Target, a peptidylprolyl isomerase from Flavobacteriaceae: MKKLFTIIVLFIGVTTYSQDPLLQNSNAKVEMEAKELTNQYTAKLSLTGEQQLLFEQKVAEFLISRNKIEAKYSGKEKLNKLYKLQKEETAEMNDILTRPQLEVYKRVKLKFQPLDEVKTE

Starting nanobody, numbered sequentially along the chain: QVQLQESGGGLVQAGGSLRLSCAASGSIDRILFMGWYRQAPGKQRELVAAITGSGYTKYANSVKGRFTISRDNAANTVYLQMNSLKPEDTAVYYCNVLVRSRYHSRQDYWGQGTQVTVSS

Modelled complex:
Amino acid sequence: MKKLFTIIVLFIGVTTYSQDPLLQNSNAKVEMEAKELTNQYTAKLSLTGEQQLLFEQKVAEFLISRNKIEAKYSGKEKLNKLYKLQKEETAEMNDILTRPQLEVYKRVKLKFQPLDEVKTE
Amino acid sequence: QVQLQESGGGLVQAGGSLRLSCAASGSIDRILFMGWYRQAPGKQRELVAAITGSGYTKYANSVKGRFTISRDNAANTVYLQMNSLKPEDTAVYYCNVLVRSRYHSRQDYWGQGTQVTVSS
Repeated sequence: MKKLFTIIVLFIGVTTYSQDPLLQNSNAKVEMEAKELTNQYTAKLSLTGEQQLLFEQKVAEFLISRNKIEAKYSGKEKLNKLYKLQKEETAEMNDILTRPQLEVYKRVKLKFQPLDEVKTE
Repeated sequence: QVQLQESGGGLVQAGGSLRLSCAASGSIDRILFMGWYRQAPGKQRELVAAITGSGYTKYANSVKGRFTISRDNAANTVYLQMNSLKPEDTAVYYCNVLVRSRYHSRQDYWGQGTQVTVSS
């Protein structure tokens, strides 16, 4: 990311960004967002304690990646990258969830993490 | 869309108290995160306190024990009670709300900012 990016709005002068002060400030937000999502999924999937820990870590990783995409891209390119990221997240959940849990995950994800502007097909 | 209405703030002497509020209105399926950030002149914006939809809270170390965040779920309103205020708490305080709506997994909203000034 170019410093000049600054883009934002920040774009402007705010500076920036270095190793991404925005990402630094959003780490606490990411942690709290991941915990909230994991709480919602725990209820629907009946996650064990170990699964909750692994799930929360995985969600946080993908939220960080989503934040980077949203900061760098817009429009159709952003949507295409978010769609790919969502598919990667679902594939990685297979390592954490049982098969029955994964099927419920895929279904409730449409409600908990709807795909923004991309229609369902 | 979601709109934020911030209130509170103002000038207070060191040791005093203030209460900020931020009400979120509009199309909201769930509040994922509500919180307060602050920015003093020449400094970067920093998290002060935040609360999730399920009630988990986080505080900056500099405000622990002095500030309390709470929310009124029925009104989608978050409050920041600031006690034992110090001159270093002087900043513009921004409400930040992260929501899930029907078609968007996360949407991020910022308030206009509320000045808090703590005099010695």

All structures and binding effects described here were predicted, and none were measured.

The first mutant was S105M/R106K, in CDR3. S105 had hydrogen-bonded to target R66, while R106 formed salt bridges with target E33 and E70 and a hydrogen bond with N67. Binding was modelled for the pair, which hurt it badly, so the starting design remained the template. No reliable binding pose emerged. Lysine kept the charge but probably could not reach as many partners as arginine's guanidinium group, although S105M may also have contributed.

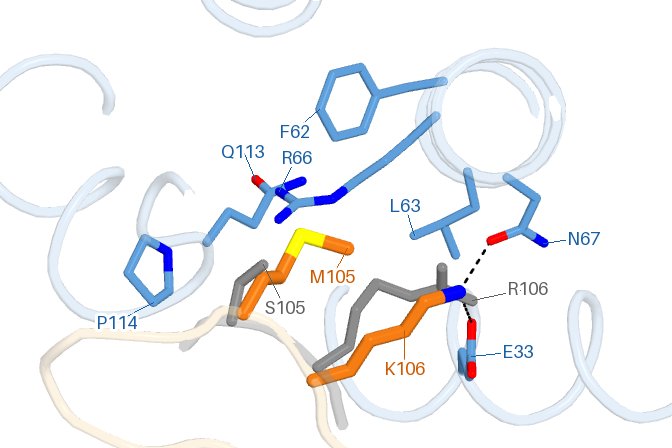
S105M/R106K near target E33, R66, N67 and P114, with old side chains gray, new ones orange and target residues blue. In every panel, a dashed line is a polar contact in that particular model; the discussion ignores those that don't recur across predictions.

L98K/D108K put two lysines into CDR3, where L98 had rested against target E33 and D108 had paired with target K29. With these replacements, predicted binding weakened sharply, and the nanobody could not be placed with confidence. A likely cause was the charge reversal at 108, which would turn attraction to target K29 into repulsion.

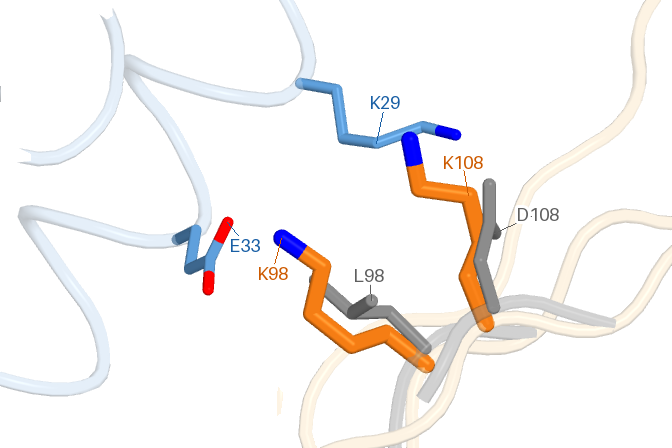
L98K/D108K laid onto the template's pose, beside target K29 and E33.

N96Y/L98I changed N96, a hydrogen-bond partner of target K29, and the leucine lying against target E33. The prediction made binding much weaker, with no dependable pose. Tyrosine may have been too bulky beside target K29, or the β-branched isoleucine may have fitted poorly.

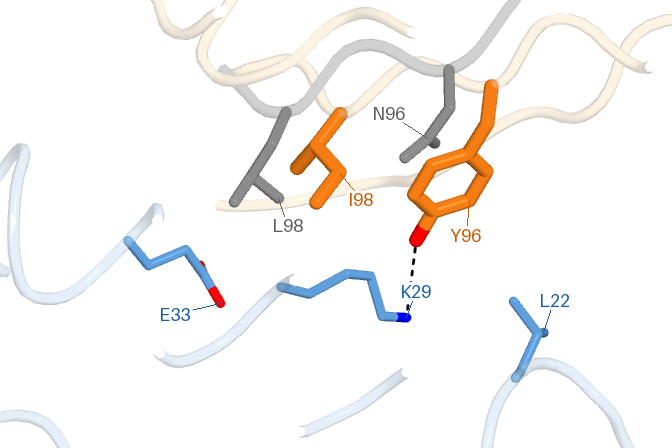
N96Y/L98I with target L22, K29 and E33.

R30G/R100P replaced two arginines. R30 in CDR1 had formed a salt bridge with target E36 and touched Q40. R100 in CDR3 had hydrogen-bonded to target Q40 and the F112 backbone, and lay against F112 and P114. Binding was computed for this mutant, and it suffered. G30 made no lasting contact, and P100 kept only target P114. Binder L32 gained contact with target E36, but A50 lost target M32 and S105 lost target R66 and Q113. These wider changes suggested that glycine and proline had altered how the loops sat.

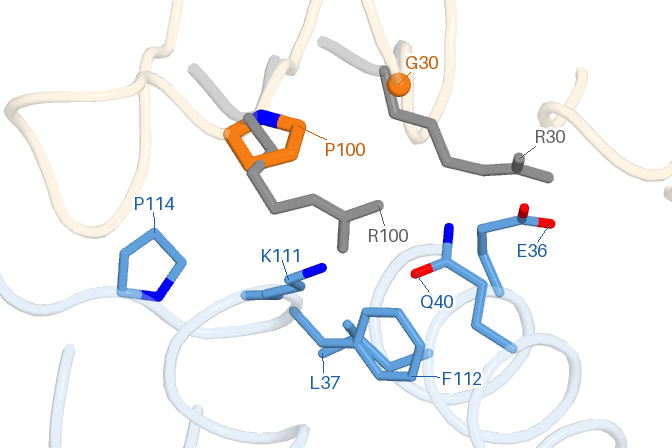
R30G/R100P with target E36, Q40, F112 and P114.

A50Q/S105E enlarged two small residues: A50 in CDR2, which touched target M32, and S105, which met target R66, Q113 and P114. Once both were applied, the expected hold on the target weakened greatly. No convincing pose was found. Glutamate might have paired with target R66, but one or both sites perhaps lacked room for a longer side chain.

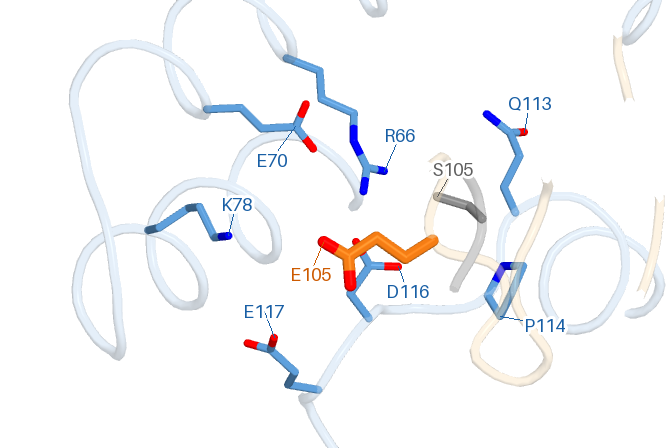
S105E laid onto the template's pose, near target R66, Q113, P114 and D116.

In L32H/T52K, the CDR1 leucine had only grazed target E33, E36 and Q40, whereas T52 in CDR2 sat against target M32 and E36. On this prediction, binding was far weaker, and the complex had no well-defined arrangement. Despite the acidic target residues nearby, lysine may have been too long for the threonine's place, though the histidine's effect could not be separated.

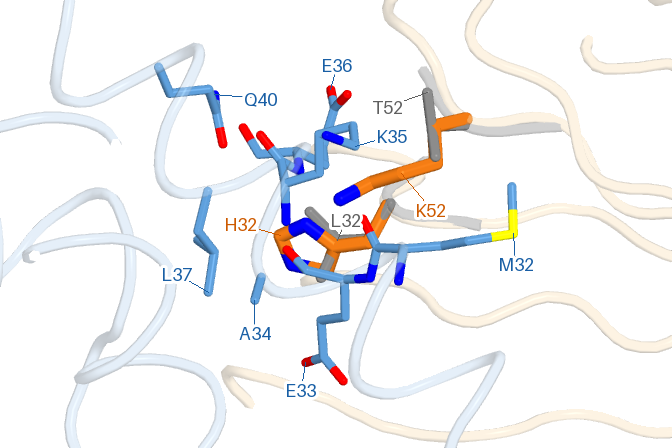
L32H/T52K laid onto the template's pose, along target M32, E33, E36 and Q40.

T52N/N96Q made two polar replacements, at the threonine against target M32 and E36 and the asparagine bonded to target K29. Binding was modelled for the two together, and they hurt it. N52 kept both contacts and added a hydrogen bond to the target M32 backbone, but Q96 only brushed target K29. Binder G53 gained a backbone hydrogen bond to target E36 and L98 reached target K29, while A50 lost target M32. The losses at 96 and 50 may have outweighed the gains.

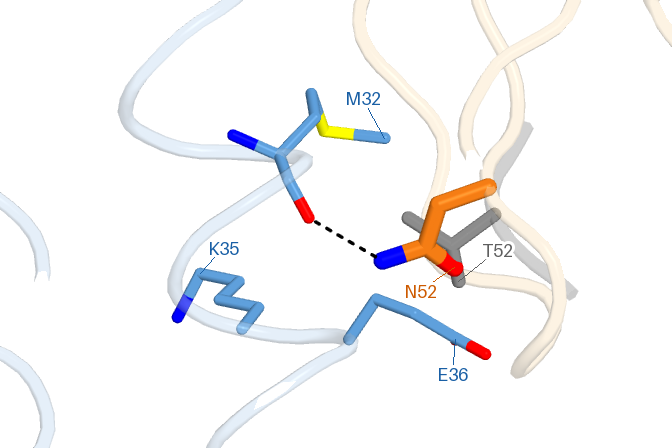
T52N with target M32, K35 and E36.

G53H/R106H placed histidines at G53 in CDR2, which had scarcely met target E36, and at R106, the partner of target E33, E70 and N67. With them in place, computed binding fell steeply and no trustworthy pose remained. Histidine, shorter than arginine and mostly neutral, probably could not maintain the salt bridges, and a ring at 53 may also have crowded the target helix.

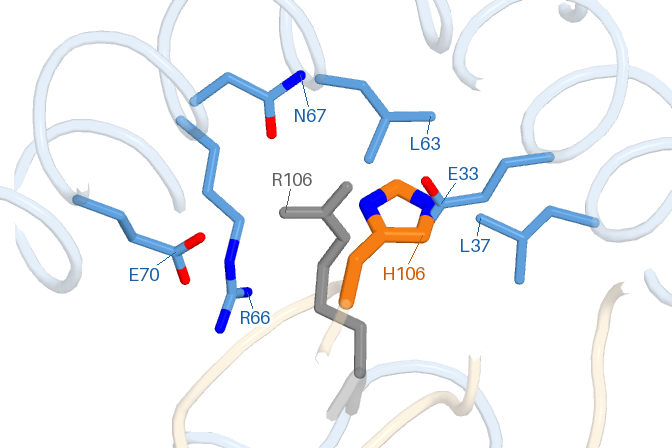
R106H laid onto the template's pose, among target E33, R66, N67 and E70.

L98E/H104Y altered two CDR3 residues, which had leaned on target E33 and D116, respectively. The prediction left binding weaker than the template's. E98 formed a salt bridge with target K29 and the Y104 backbone hydrogen-bonded to target D116, but the pose shifted. Although binder F33 and Y56 picked up contacts, R30 lost target E36 and Q40, and R100 lost its bond to target Q40. The new interactions apparently did not repay the cost of that movement.

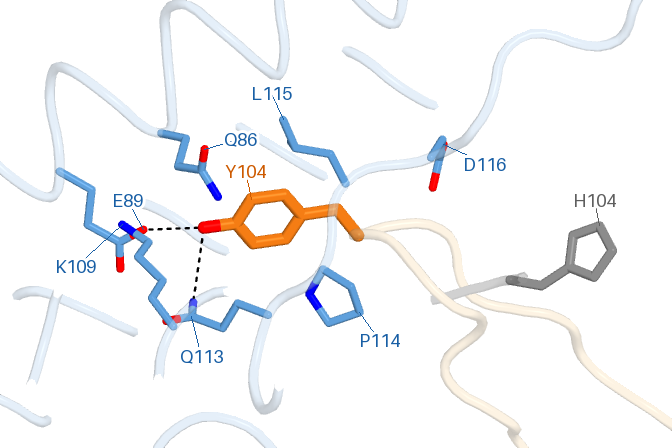
H104Y near target P114, L115 and D116, with the template laid onto the mutant's pose.

Y56D/Y103G replaced two tyrosines. Y56 in CDR2 had lain against target K35, and Y103 in CDR3 had skimmed target L115, D116 and E117. Binding was computed for the pair, which helped it, and this mutant became the template. D56 stayed against target K35 and added a hydrogen bond to N39, while G103 made only faint contact. Binder L32 and G53 engaged target E36 and S54 reached target N39, whereas H104 and S105 gave up packing against the target's Q113–D116 stretch. Aspartate plausibly suited the neighbouring lysine and asparagine, and glycine may have let CDR3 resettle, but neither was tested alone.

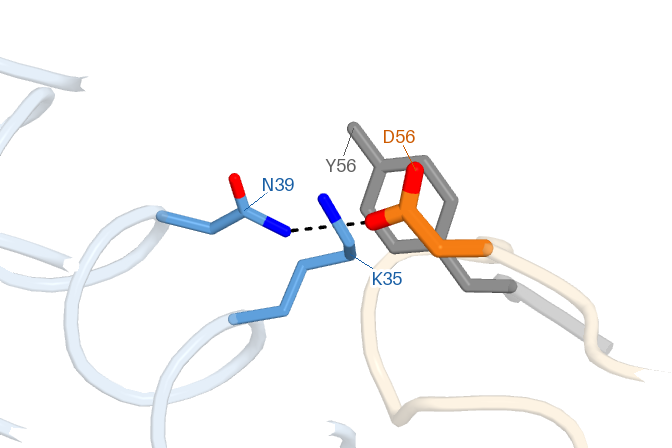
Y56D with target K35 and N39.

R30P/H104M was made on the new template, where R30 still met target E36 and Q40, and H104 hardly reached target P114 and D116. When these were applied, predicted binding weakened drastically, leaving no reliable pose. Proline may have distorted CDR1, though an effect of the methionine could not be excluded.

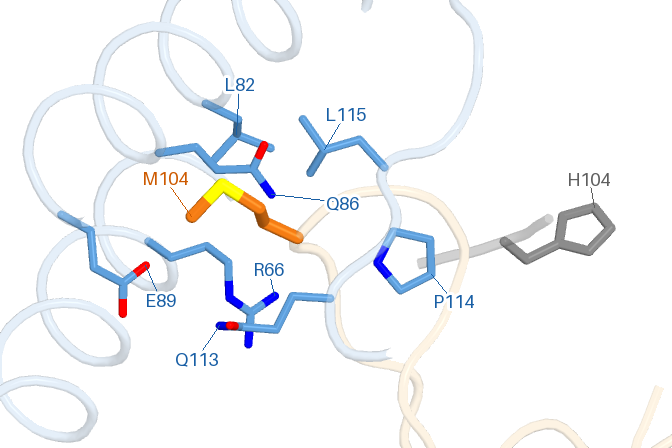
H104M laid onto the template's pose, near target Q113, P114 and L115.

R100L/S105A put nonpolar side chains into CDR3. R100 had contacted target Q40, F112 and P114, and in this template S105 shared backbone-mediated hydrogen bonds with target D116. On this prediction, binding was stronger, and both replacements joined Y56D/Y103G in the template. L100 kept only target P114, while A105 nestled against target L115 and retained its backbone bond to D116. In the resulting complex, binder G103 also bonded to the target E117 backbone. Together, the smaller, hydrophobic side chains may have let CDR3 lie more closely along this target loop.

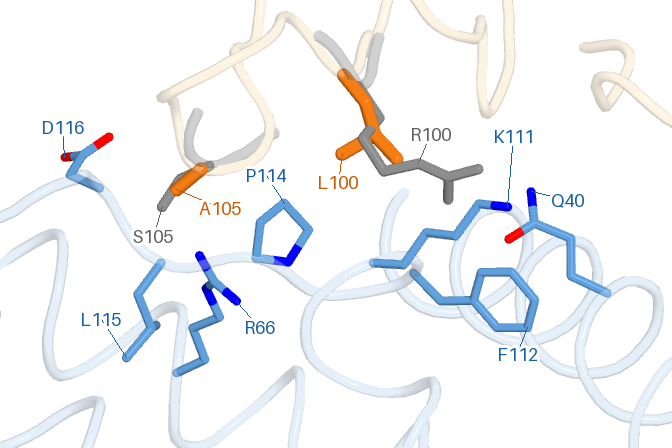
R100L/S105A with target Q40, F112, P114, L115 and D116.

R30G/G103Y removed the arginine, which now touched only target Q40, and restored tyrosine where G103 made a backbone-to-backbone hydrogen bond with target E117. Binding was modelled for this combination, which hurt it severely. Neither new residue held a stable contact. Tyrosine may have disfavoured the backbone shape needed for that bond, but R30G had already appeared in a mutant predicted to be weaker and could have shared the blame.

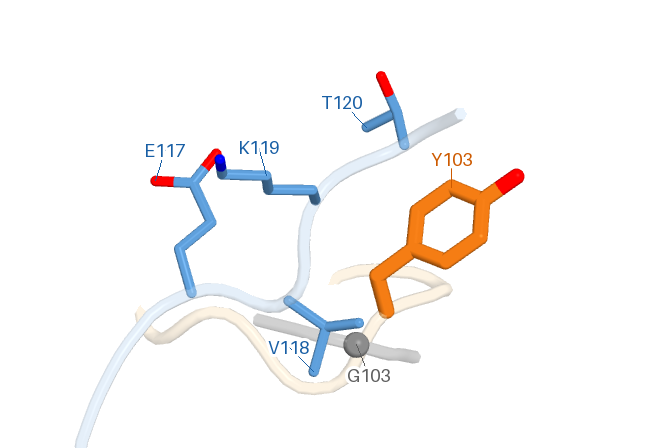
G103Y with target E117, V118, K119 and T120.

T52Y/G103H introduced rings at T52, against target M32 and E36, and at G103, bonded to target E117. With both applied, the expected association became much weaker, and no pose could be assigned confidently. Tyrosine probably overfilled the space at 52, and histidine may have restricted the loop at 103.

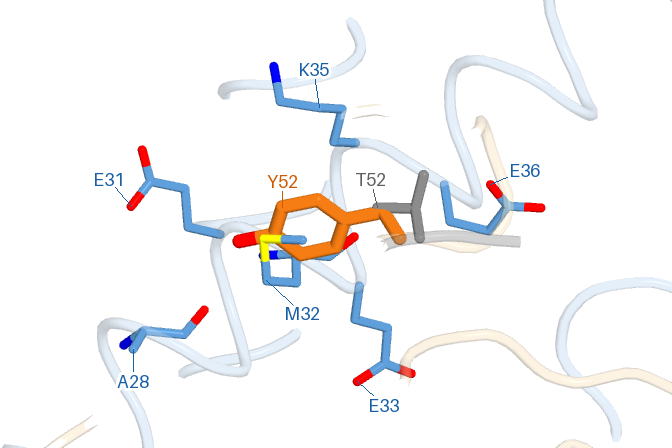
T52Y laid onto the template's pose, beside target M32, K35 and E36.

F33Y/D56W changed F33 in CDR1, which covered target K29, M32 and E33, and D56, which met target K35 and N39. The prediction left binding about the same, and the template was kept. Y33 touched the same residues as the phenylalanine. W56 lost the hydrogen bond to target N39 but lay against target E31 and K35, so extra packing may have offset that loss.

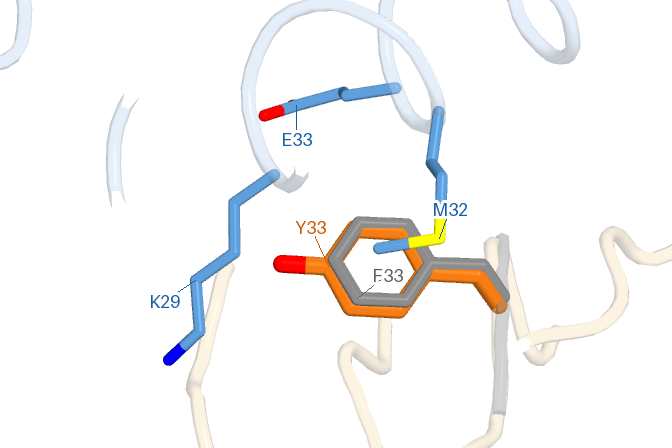
F33Y with target K29, M32 and E33.

The best design overall carried Y56D/R100L/Y103G/S105A. It was predicted to bind far better than the starting nanobody, with moderate confidence in its modelled interface. Its sequence was: QVQLQESGGGLVQAGGSLRLSCAASGSIDRILFMGWYRQAPGKQRELVAAITGSGDTKYANSVKGRFTISRDNAANTVYLQMNSLKPEDTAVYYCNVLVLSRGHARQDYWGQGTQVTVSS

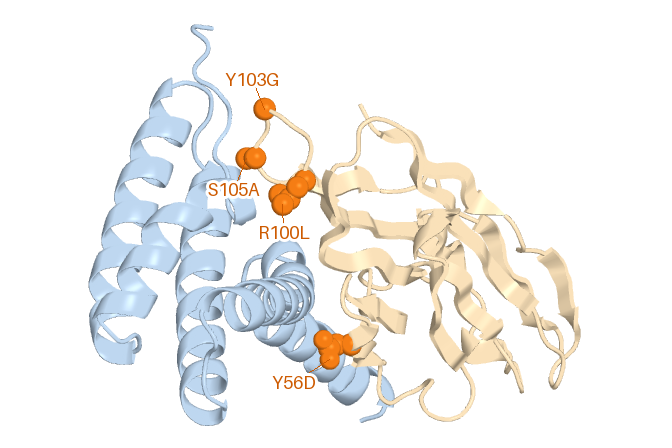
The whole final complex, with the target pale blue, the binder pale orange and the Y56D/R100L/Y103G/S105A side chains as orange spheres.

Overall, the predictions favored a binder that covered the target's K29–Q40 helix and followed its P114–E117 loop. On the helix, that meant an aromatic residue at binder 33 and compact residues at 50 and 52 around target M32, with G53 and S54 hydrogen-bonding to target E36 and leucine at 98 against target E33. Position 56 suited aspartate beside target K35 and N39, though tryptophan was tolerated alongside F33Y. Complementary charges flanked this patch: binder K58 with target E31, binder D108 with target K29, and binder R106 with target E33 and E70. Along the loop, the favored combination was leucine at 100, glycine at 103 and alanine at 105, offering nonpolar packing and backbone hydrogen bonds.

The changes to avoid were long or bulky residues at 50, 52, 53, 96 and 105, loss of R106 or D108, glycine or proline at 30, and a ring at 103 once its backbone was engaged. Every mutant carried two replacements, so these single-position preferences remained inferences.